The starting design is an antibody Fv directed at a RelE/StbE family addiction module toxin from Bacillota. HC and LC mark the binder's heavy and light chains, each numbered sequentially, and residues without a chain label belong to the target.

Target: MKYKIVRTDKADEQLREITFYIAEDSGSIDIALNYLDKIEAAINDLEDFSMSGSIPRYSILRKQGYRVLIVERHLIFYKVDDNKRTVIIYAIVDGRREYRNLI

Starting design: VH: QVQLVQSGAEVKKPGASVKVSCKGSGYTLEGYNMHWVRQAPGQRLEWIGEILLVVDHAYYNQKFKGRVTLTVDISASTAYMELSSLRSEDTAVYYCARVPPIEPGKPYEEVWGQGTLVTVSS VL: DVVMTQSPLSLPVTPGEPASISCRSSQSLVGSSGYTYLNWYLQKPGQSPQLLIYGASNRASGVPDRFSGSGSGTDFTLKISRVEAEDVGVYYCMQEFSSPYTFGQGTKVEIK

Structure prediction before any mutation:
């Protein structure tokens, strides 16, 4: 049972920012691409395992139907639309940041 | 005033387990990270792990993998650290610390518990 | 693991004079958001550690302005512009960039 994966423009921008910072900071495009691959692999797994992400304990996010994948120190916030068999990636943020303003 | 109050000192034999509690007061723990750090006598601080309270997910220092479990009871405002298969080198003061999310331009404050001495001796 | 190396390890000071502690990390501490994951702590005798500086250069709430942090990448400095008697204790740098998070050896600051 496969779900379609859709990413918001905001999530795409956040992923590009993460990748760019890792490339600049490490001085290595390969390190950045390997990290990007980890994030994309976790997202792609949702095609088959759409409900696999954790349910947030923060009440407002939970009540809005968010689920969370964790890749290293980044949190990937998503929702599942079962009627359309679609997973929507809303945000990809550093778990140490105040992420409520970034979602 | 926000405070973290830890459980009292413990004396354990090698091979036993210890569970240290860390109770917050003054508000809920939601939205923070709880860190655990220890300090053996005369030694530097050593990070044990942290638990992200937003999703109940823990990261561990691999040195302790398989021996340490971090949990939280949000309704009780209490975090727990359990360390199993205790050895004499686990003798230390164990601290919990509540760490806010990083937000540029906002005040940043960590709250630390008073410490819990765990002594492992035969 | 990221190695944090402090110098000096012992720093006798005269009250009213400046003090400086350096910390070097084995790799850059700048994360994907541009934030530098370097903290400084003071552990006064018999007390829990207290945060002084976060993000390499930002004073934590309630920390006197005589404390300042600087540096980026791998080289960091904590300065005390005028040491006071209450500043004695062990100072630690700590990286919060990569798991496991690690502390420096500590710098014991004592009044001469």
């Amino acid at each position: 049972m496969k779900y379609k994966i859709v990413r918001t423009d905001k999530a795409d921008e956040q992923l590009r920012e993460i990748t760019f910072y890792i490339a600049e900071d490490s001085g290595s495009i390969d390190i950045a691409l390997n990290y990007l691959d980890k994030i994309e692999a976790a997202i792609n797994d949702l095609e088959d395992f759409s409900m696999s992400g954790s349910i947030p304990r923060y009440s407002i996010l939970r009540k809005q139907g968010y689920r969370v994948l964790i890749v290293e120190r980044h949190l990937i916030f998503y929702k599942v639309d079962d009627n359309k068999r679609t997973v929507i990636i809303y945000a990809i943020v550093d778990g140490r940041r105040e992420y409520r303003n970034l979602i | 005033q926000v405070q973290l109050v830890q459980s009292g000192a413990e004396v354990k034999k090698p091979g036993a387990s210890v569970k240290v509690s860390c109770k917050g007061s003054g508000y809920t723990l939601e939205g923070y990270n709880m860190h655990w750090v220890r300090q053996a006598p005369g030694q530097r601080l050593e990070w044990i792990g942290e638990i992200l309270l937003v999703v109940d997910h823990a990261y561990y220092n691999q040195k302790f993998k398989g021996r340490v479990t971090l949990t939280v009871d949000i309704s009780a405002s209490t975090a727990y650290m359990e360390l199993s298969s205790l050895r004499s080198e686990d003798t230390a003061v164990y601290y919990c610390a509540r760490v806010p999310p990083i937000e540029p331009g906002k005040p940043y404050e960590e709250v630390w518990g008073q410490g819990t001495l765990v002594t492992v001796s035969s | 693991d990221v190695v944090m190396t402090q110098s000096p390890l012992s720093l006798p000071v005269t009250p009213g004079e400046p003090a400086s502690i350096s910390c070097r990390s084995s790799q850059s501490l700048v994360g994907s958001s541009g934030y530098t994951y370097l903290n400084w702590y003071l552990q006064k005798p018999g007390q829990s550690p207290q945060l002084l500086i976060y993000g390499a250069s930002n004073r934590a709430s309630g920390v006197p302005d005589r404390f300042s942090g600087s540096g980026s990448g791998t080289d960091f400095t904590l300065k005390i512009s005028r040491v006071e008697a209450e500043d004695v204790g062990v100072y630690y740098c700590m990286q919060e960039f990569s798991s496991p998070y690690t502390f420096g050896q500590g710098t014991k600051v004592e009044i001469k």

CDR-H2 lies against Ser54, Arg57, Val68 and Ile70, while CDR-H3 makes backbone hydrogen bonds with the loop carrying Arg96 and Glu98. CDR-L1 sits by Ile18 and Asp25, and CDR-L3 reaches Arg73 and Arg96. All structures here, and every verdict on whether a mutation helps or hurts, are computed rather than measured.

## Trial 1: HC E50D

With HC E50D, predicted binding improves greatly over the start. HC Glu50 in CDR-H2 only grazes Arg73, whereas aspartate forms a salt bridge with it. The charge is unchanged, so the shorter side chain probably positions its carboxylate better. Elsewhere, packing appears against Leu75, Pro56 and Tyr21, while CDR-L1 loses hydrogen bonds to Asp25 and His74. This variant becomes the current lead.

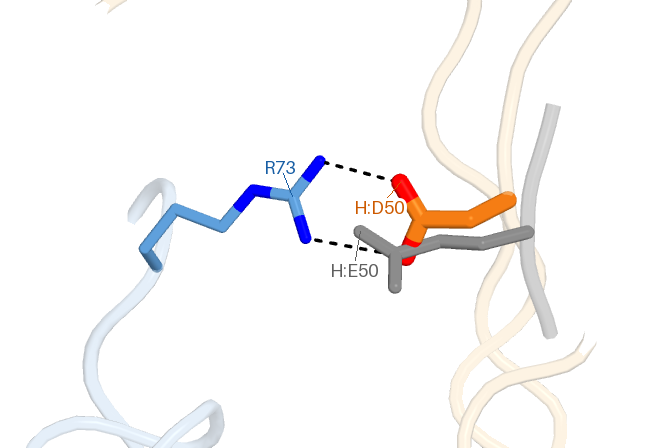
HC E50D beside Arg73, with the old side chain gray, the new one orange and the target blue. These views use one predicted model apiece and draw its polar contacts as dashes; the text goes by what most predictions agree on, which may be fewer bonds.

## Trial 2: HC H57K

The HC H57K variant, built from the current lead, is predicted to be the weaker binder. Histidine and lysine both rest against Ile70, but a compact ring may suit that hydrophobic surface better than a flexible, charged chain does. HC His57 stays.

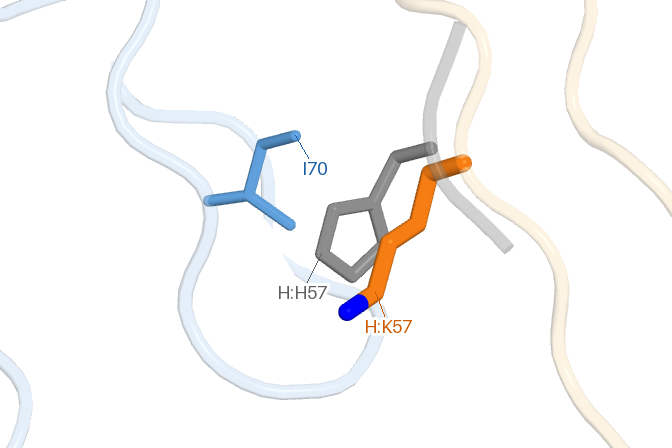
HC H57K next to Ile70.

## Trial 3: LC S32F

The computed affinity of LC S32F comes out behind the current lead. Serine at this CDR-L1 position lies against Tyr21 on a target helix, and phenylalanine keeps that contact while also reaching Glu17. The contacts alone do not explain the loss, and the mutation is dropped.

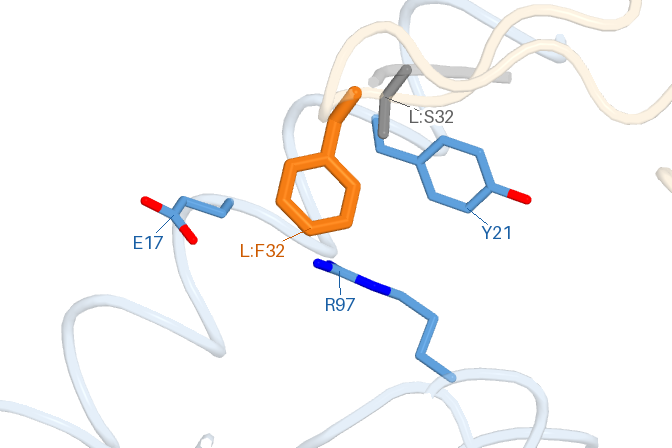
LC S32F with Glu17, Tyr21 and Arg97.

## Trial 4: HC D50I

Given HC D50I, the antibody will likely bind far worse. Isoleucine cannot replace the salt bridge to Arg73, and the variant cannot be placed reliably on the target. Together with trial 1, this suggests that both charge and reach matter here. HC Asp50 stays.

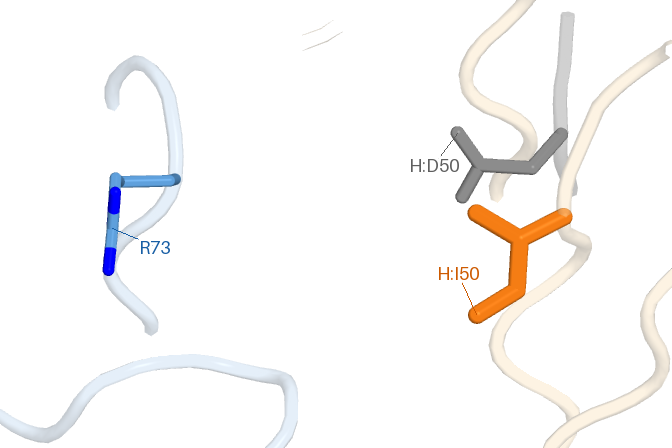
HC D50I shown with Arg73.

## Trial 5: LC Y101D

With LC Y101D, modelled binding suffers. The CDR-L3 tyrosine hydrogen-bonds to Arg96, and aspartate turns that into a salt bridge, while HC Val54 loses contact with Tyr58. The new charge pair may not repay the loss of the ring's bulk and reach, so the tyrosine is retained.

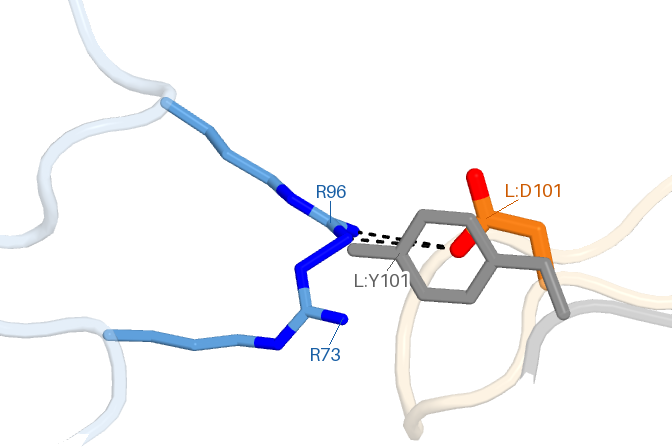
LC Y101D with Arg73 and Arg96.

## Trial 6: LC G31H

The LC G31H variant is predicted to be neither stronger nor weaker than the current lead. Glycine just brushes Tyr21, whereas histidine hydrogen-bonds to Asp94 and Arg96. The cost of stripping water from these polar groups may cancel the benefit. The mutation is not kept.

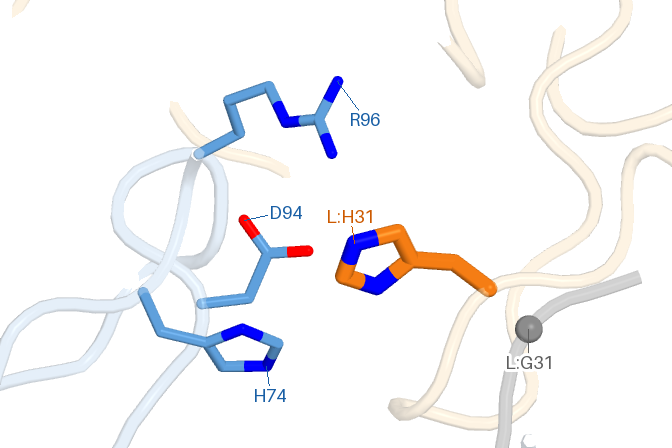
LC G31H with His74, Asp94 and Arg96, the old binder overlaid on the new pose.

## Trial 7: LC S33E

Set against the current lead, LC S33E comes out ahead in predicted affinity. The serine has no lasting contact with the target, but the longer glutamate lies against Arg97. No salt bridge is seen, although an acid near this arginine-rich loop is plausibly favorable. The current lead now carries HC E50D and LC S33E.

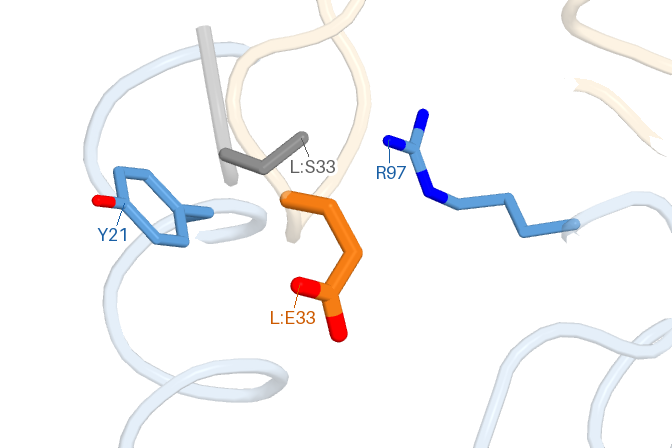
LC S33E with Tyr21 and Arg97, the old binder overlaid on the new pose.

## Trial 8: HC Y59D, HC P101W and LC Y101E

If the antibody receives HC Y59D, HC P101W and LC Y101E, it is expected to bind far worse. In the current lead, HC Tyr59 hydrogen-bonds to the Glu72 backbone and leans on Glu72 and Arg73, HC Pro101 sits against Glu98, and LC Tyr101 hydrogen-bonds to Arg73 and Arg96. The variant has no dependable pose. Losing both rings or crowding CDR-H3 could be responsible, but the effects cannot be separated. None is kept.

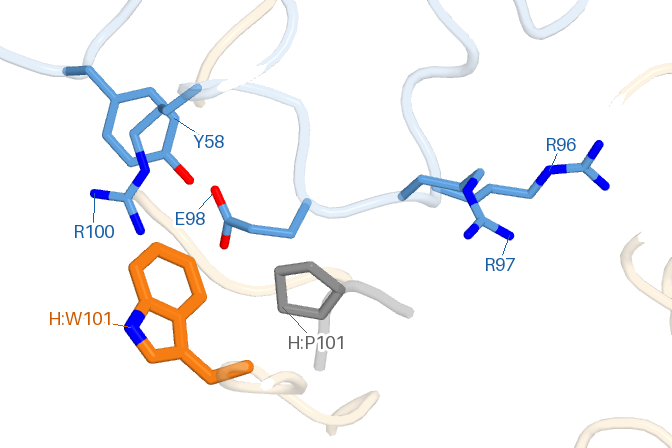
HC P101W with Tyr58, Arg96, Arg97, Glu98 and Arg100, the variant overlaid on the earlier design's pose.

## Trial 9: LC S32P, LC F97L and LC S99D

With LC S32P, LC F97L and LC S99D together, predicted binding improves. LC Pro32 keeps serine's contact with Tyr21. LC Leu97 makes a backbone hydrogen bond to Arg96, which the phenylalanine hardly reaches. LC Asp99 forms salt bridges with Arg73 and Arg96, where serine has no stable partner. Those bridges are a tempting explanation, but no mutation is tested alone. Although LC Tyr37 and LC Tyr101 lose some packing, all three mutations join the current lead.

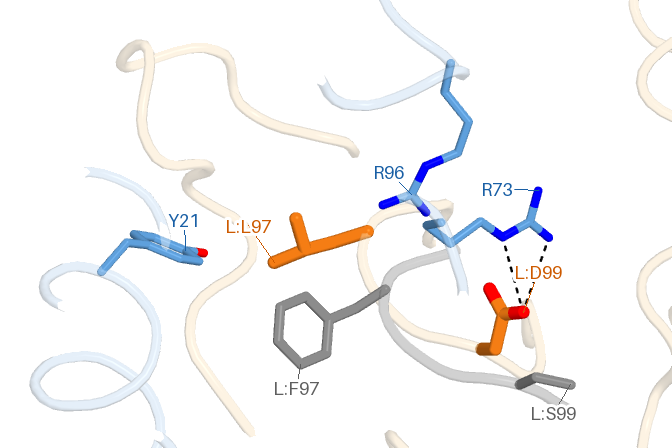
LC F97L and LC S99D with Tyr21, Arg73 and Arg96.

## Trial 10: HC V54R, LC G31W and LC D99W

The variant with HC V54R, LC G31W and LC D99W is modelled as a much weaker binder. HC Arg54 keeps valine's backbone bond to Arg57 and gives up Pro56, adding a salt bridge to Glu98 and hydrogen bonds to the Gly95 and Arg97 backbones. LC Trp31 settles on Tyr21, which glycine only skims. LC Trp99 lies against Glu72 and Arg73 but forfeits aspartate's salt bridges, and the bridge from HC Asp50 to Arg73 disappears too. Those losses probably outweigh the gains, and the set is discarded.

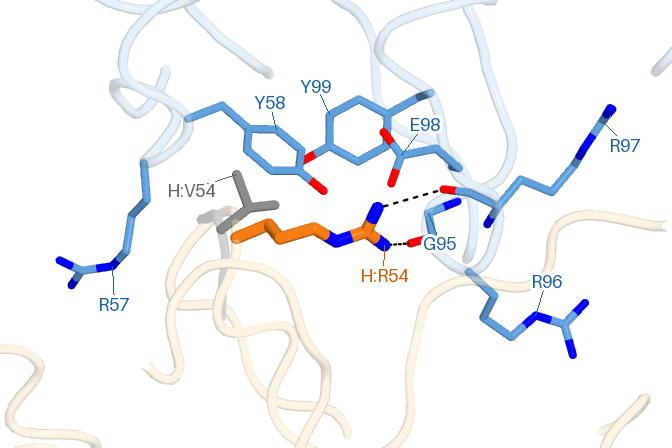
HC V54R with Arg57, Tyr58 and the loop from Gly95 to Tyr99.

## Trial 11: HC V54L

The computed affinity of HC V54L comes out even with the current lead. Leucine preserves valine's contacts with Pro56 and Tyr99 and its backbone bond to Arg57, and adds Tyr58 and Phe77. Valine apparently fills this site well enough, and it stays.

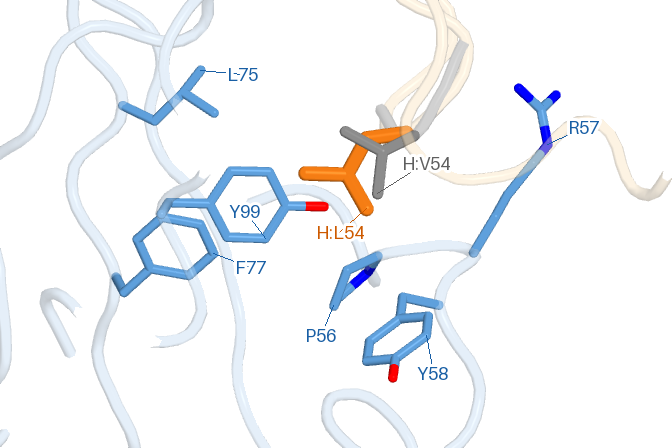
HC V54L among Pro56, Arg57, Tyr58, Leu75, Phe77 and Tyr99.

## Trial 12: HC E30D

Given HC E30D, the antibody is expected to bind about as well as before. The CDR-H1 glutamate rests on Tyr58, while aspartate makes only glancing contact with Arg57, Tyr58 and Arg100. That packing therefore seems to contribute little. The current lead is unchanged.

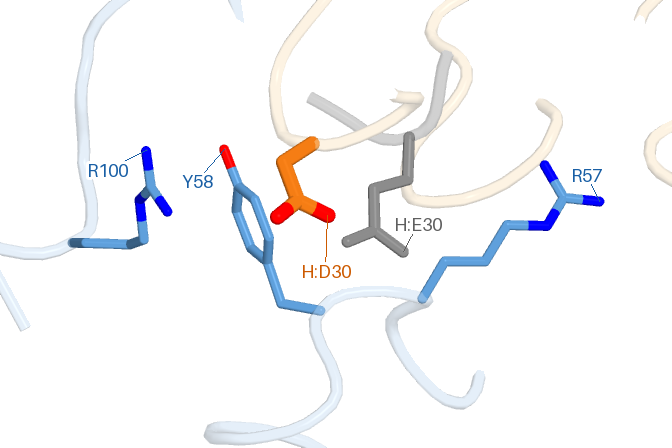
HC E30D with Arg57, Tyr58 and Arg100.

## Trial 13: LC V30L

With LC V30L, predicted binding is essentially unaffected. Both residues hydrogen-bond to Tyr21 through their backbone, which probably explains why the extra carbon makes little difference. Valine is retained.

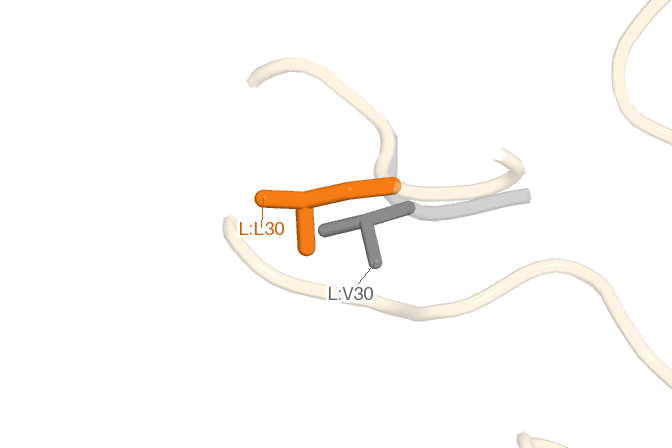
LC V30L, with no target residue near enough to draw.

## Trial 14: HC H57K, LC P32S and LC E33D

The variant combining HC H57K, LC P32S and LC E33D is predicted to be far weaker than the current lead. The positions keep their respective contacts with Ile70, Tyr21 and Arg97, and LC Asp33 even adds a salt bridge to Arg97. HC H57K is unfavorable alone in trial 2 and likely contributes, but the contacts do not account for so large a drop. Nothing is carried forward.

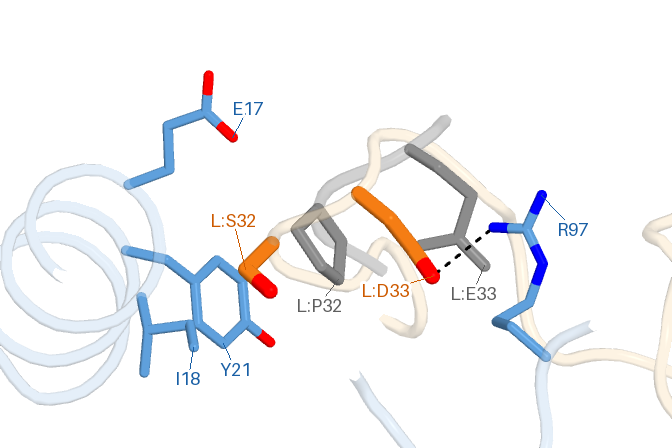
LC P32S and LC E33D with Glu17, Ile18, Tyr21 and Arg97.

## Trial 15: HC L52I, HC H57K and LC D99N

With HC L52I, HC H57K and LC D99N, modelled affinity falls far behind the current lead. HC Ile52 keeps leucine's contact with Gly95 but loses Leu75, and HC Lys57 still meets Ile70. Neutral LC Asn99 gives up the salt bridges to Arg73 and Arg96 and finds no steady partner. Each change could contribute, and none is kept.

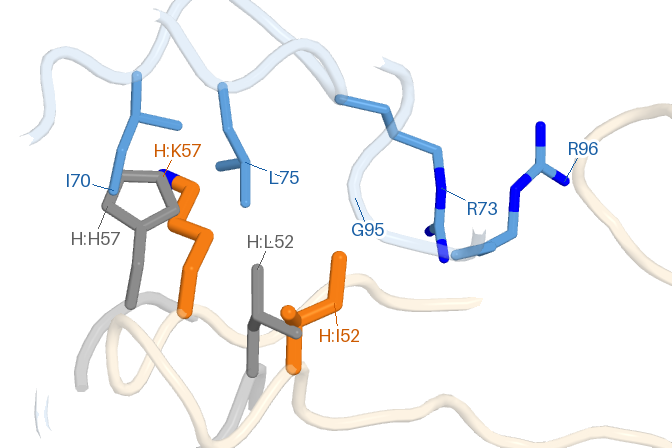
HC L52I and HC H57K with Ile70, Arg73, Leu75, Gly95 and Arg96.

## The final design and what the target wants

The top-ranked variant is that of trial 9, carrying HC E50D with LC S32P, S33E, F97L and S99D. It is predicted to bind far better than the start, through a confidently modelled interface.

Final design: VH: QVQLVQSGAEVKKPGASVKVSCKGSGYTLEGYNMHWVRQAPGQRLEWIGDILLVVDHAYYNQKFKGRVTLTVDISASTAYMELSSLRSEDTAVYYCARVPPIEPGKPYEEVWGQGTLVTVSS VL: DVVMTQSPLSLPVTPGEPASISCRSSQSLVGPEGYTYLNWYLQKPGQSPQLLIYGASNRASGVPDRFSGSGSGTDFTLKISRVEAEDVGVYYCMQELSDPYTFGQGTKVEIK

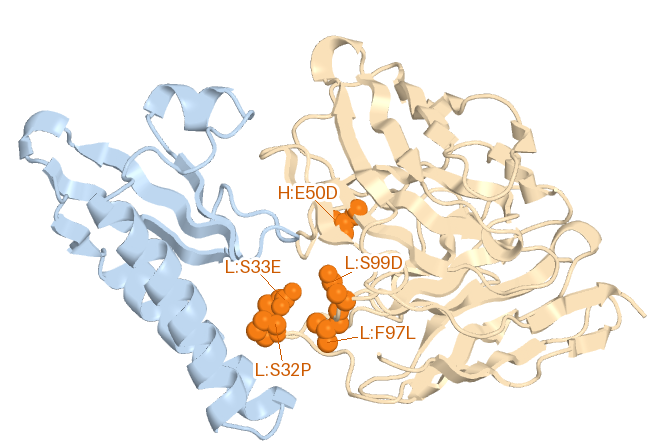
The final complex, with the target pale blue, the binder pale orange and side chains that differ from the start as orange spheres.

The predictions favor well-placed acids facing the target's arginines. The clearest case is HC Asp50 at Arg73, preferred over both glutamate and isoleucine. LC Glu33 helps beside Arg97, and LC Asp99 bridges Arg73 and Arg96, though its support comes only from combined mutations.

Around these, the favored design lays HC Leu52, Val54 and Val55 over Leu75, Pro56, Tyr99 and Val68, sets HC His57 on Ile70 and pairs HC Asp56 with Arg57. It keeps HC Tyr59 at Glu72 and LC Tyr101 at Arg96, along with backbone hydrogen bonds from HC Val54 and HC Ile102. Conservative swaps at HC 30, HC 54 and LC 30 are tolerated without gain.

The predictions argue against lysine at HC 57, phenylalanine at LC 32, aspartate at LC 101 and removing the acids that hold Arg73. An added contact, even a salt bridge, does not by itself mean better predicted binding.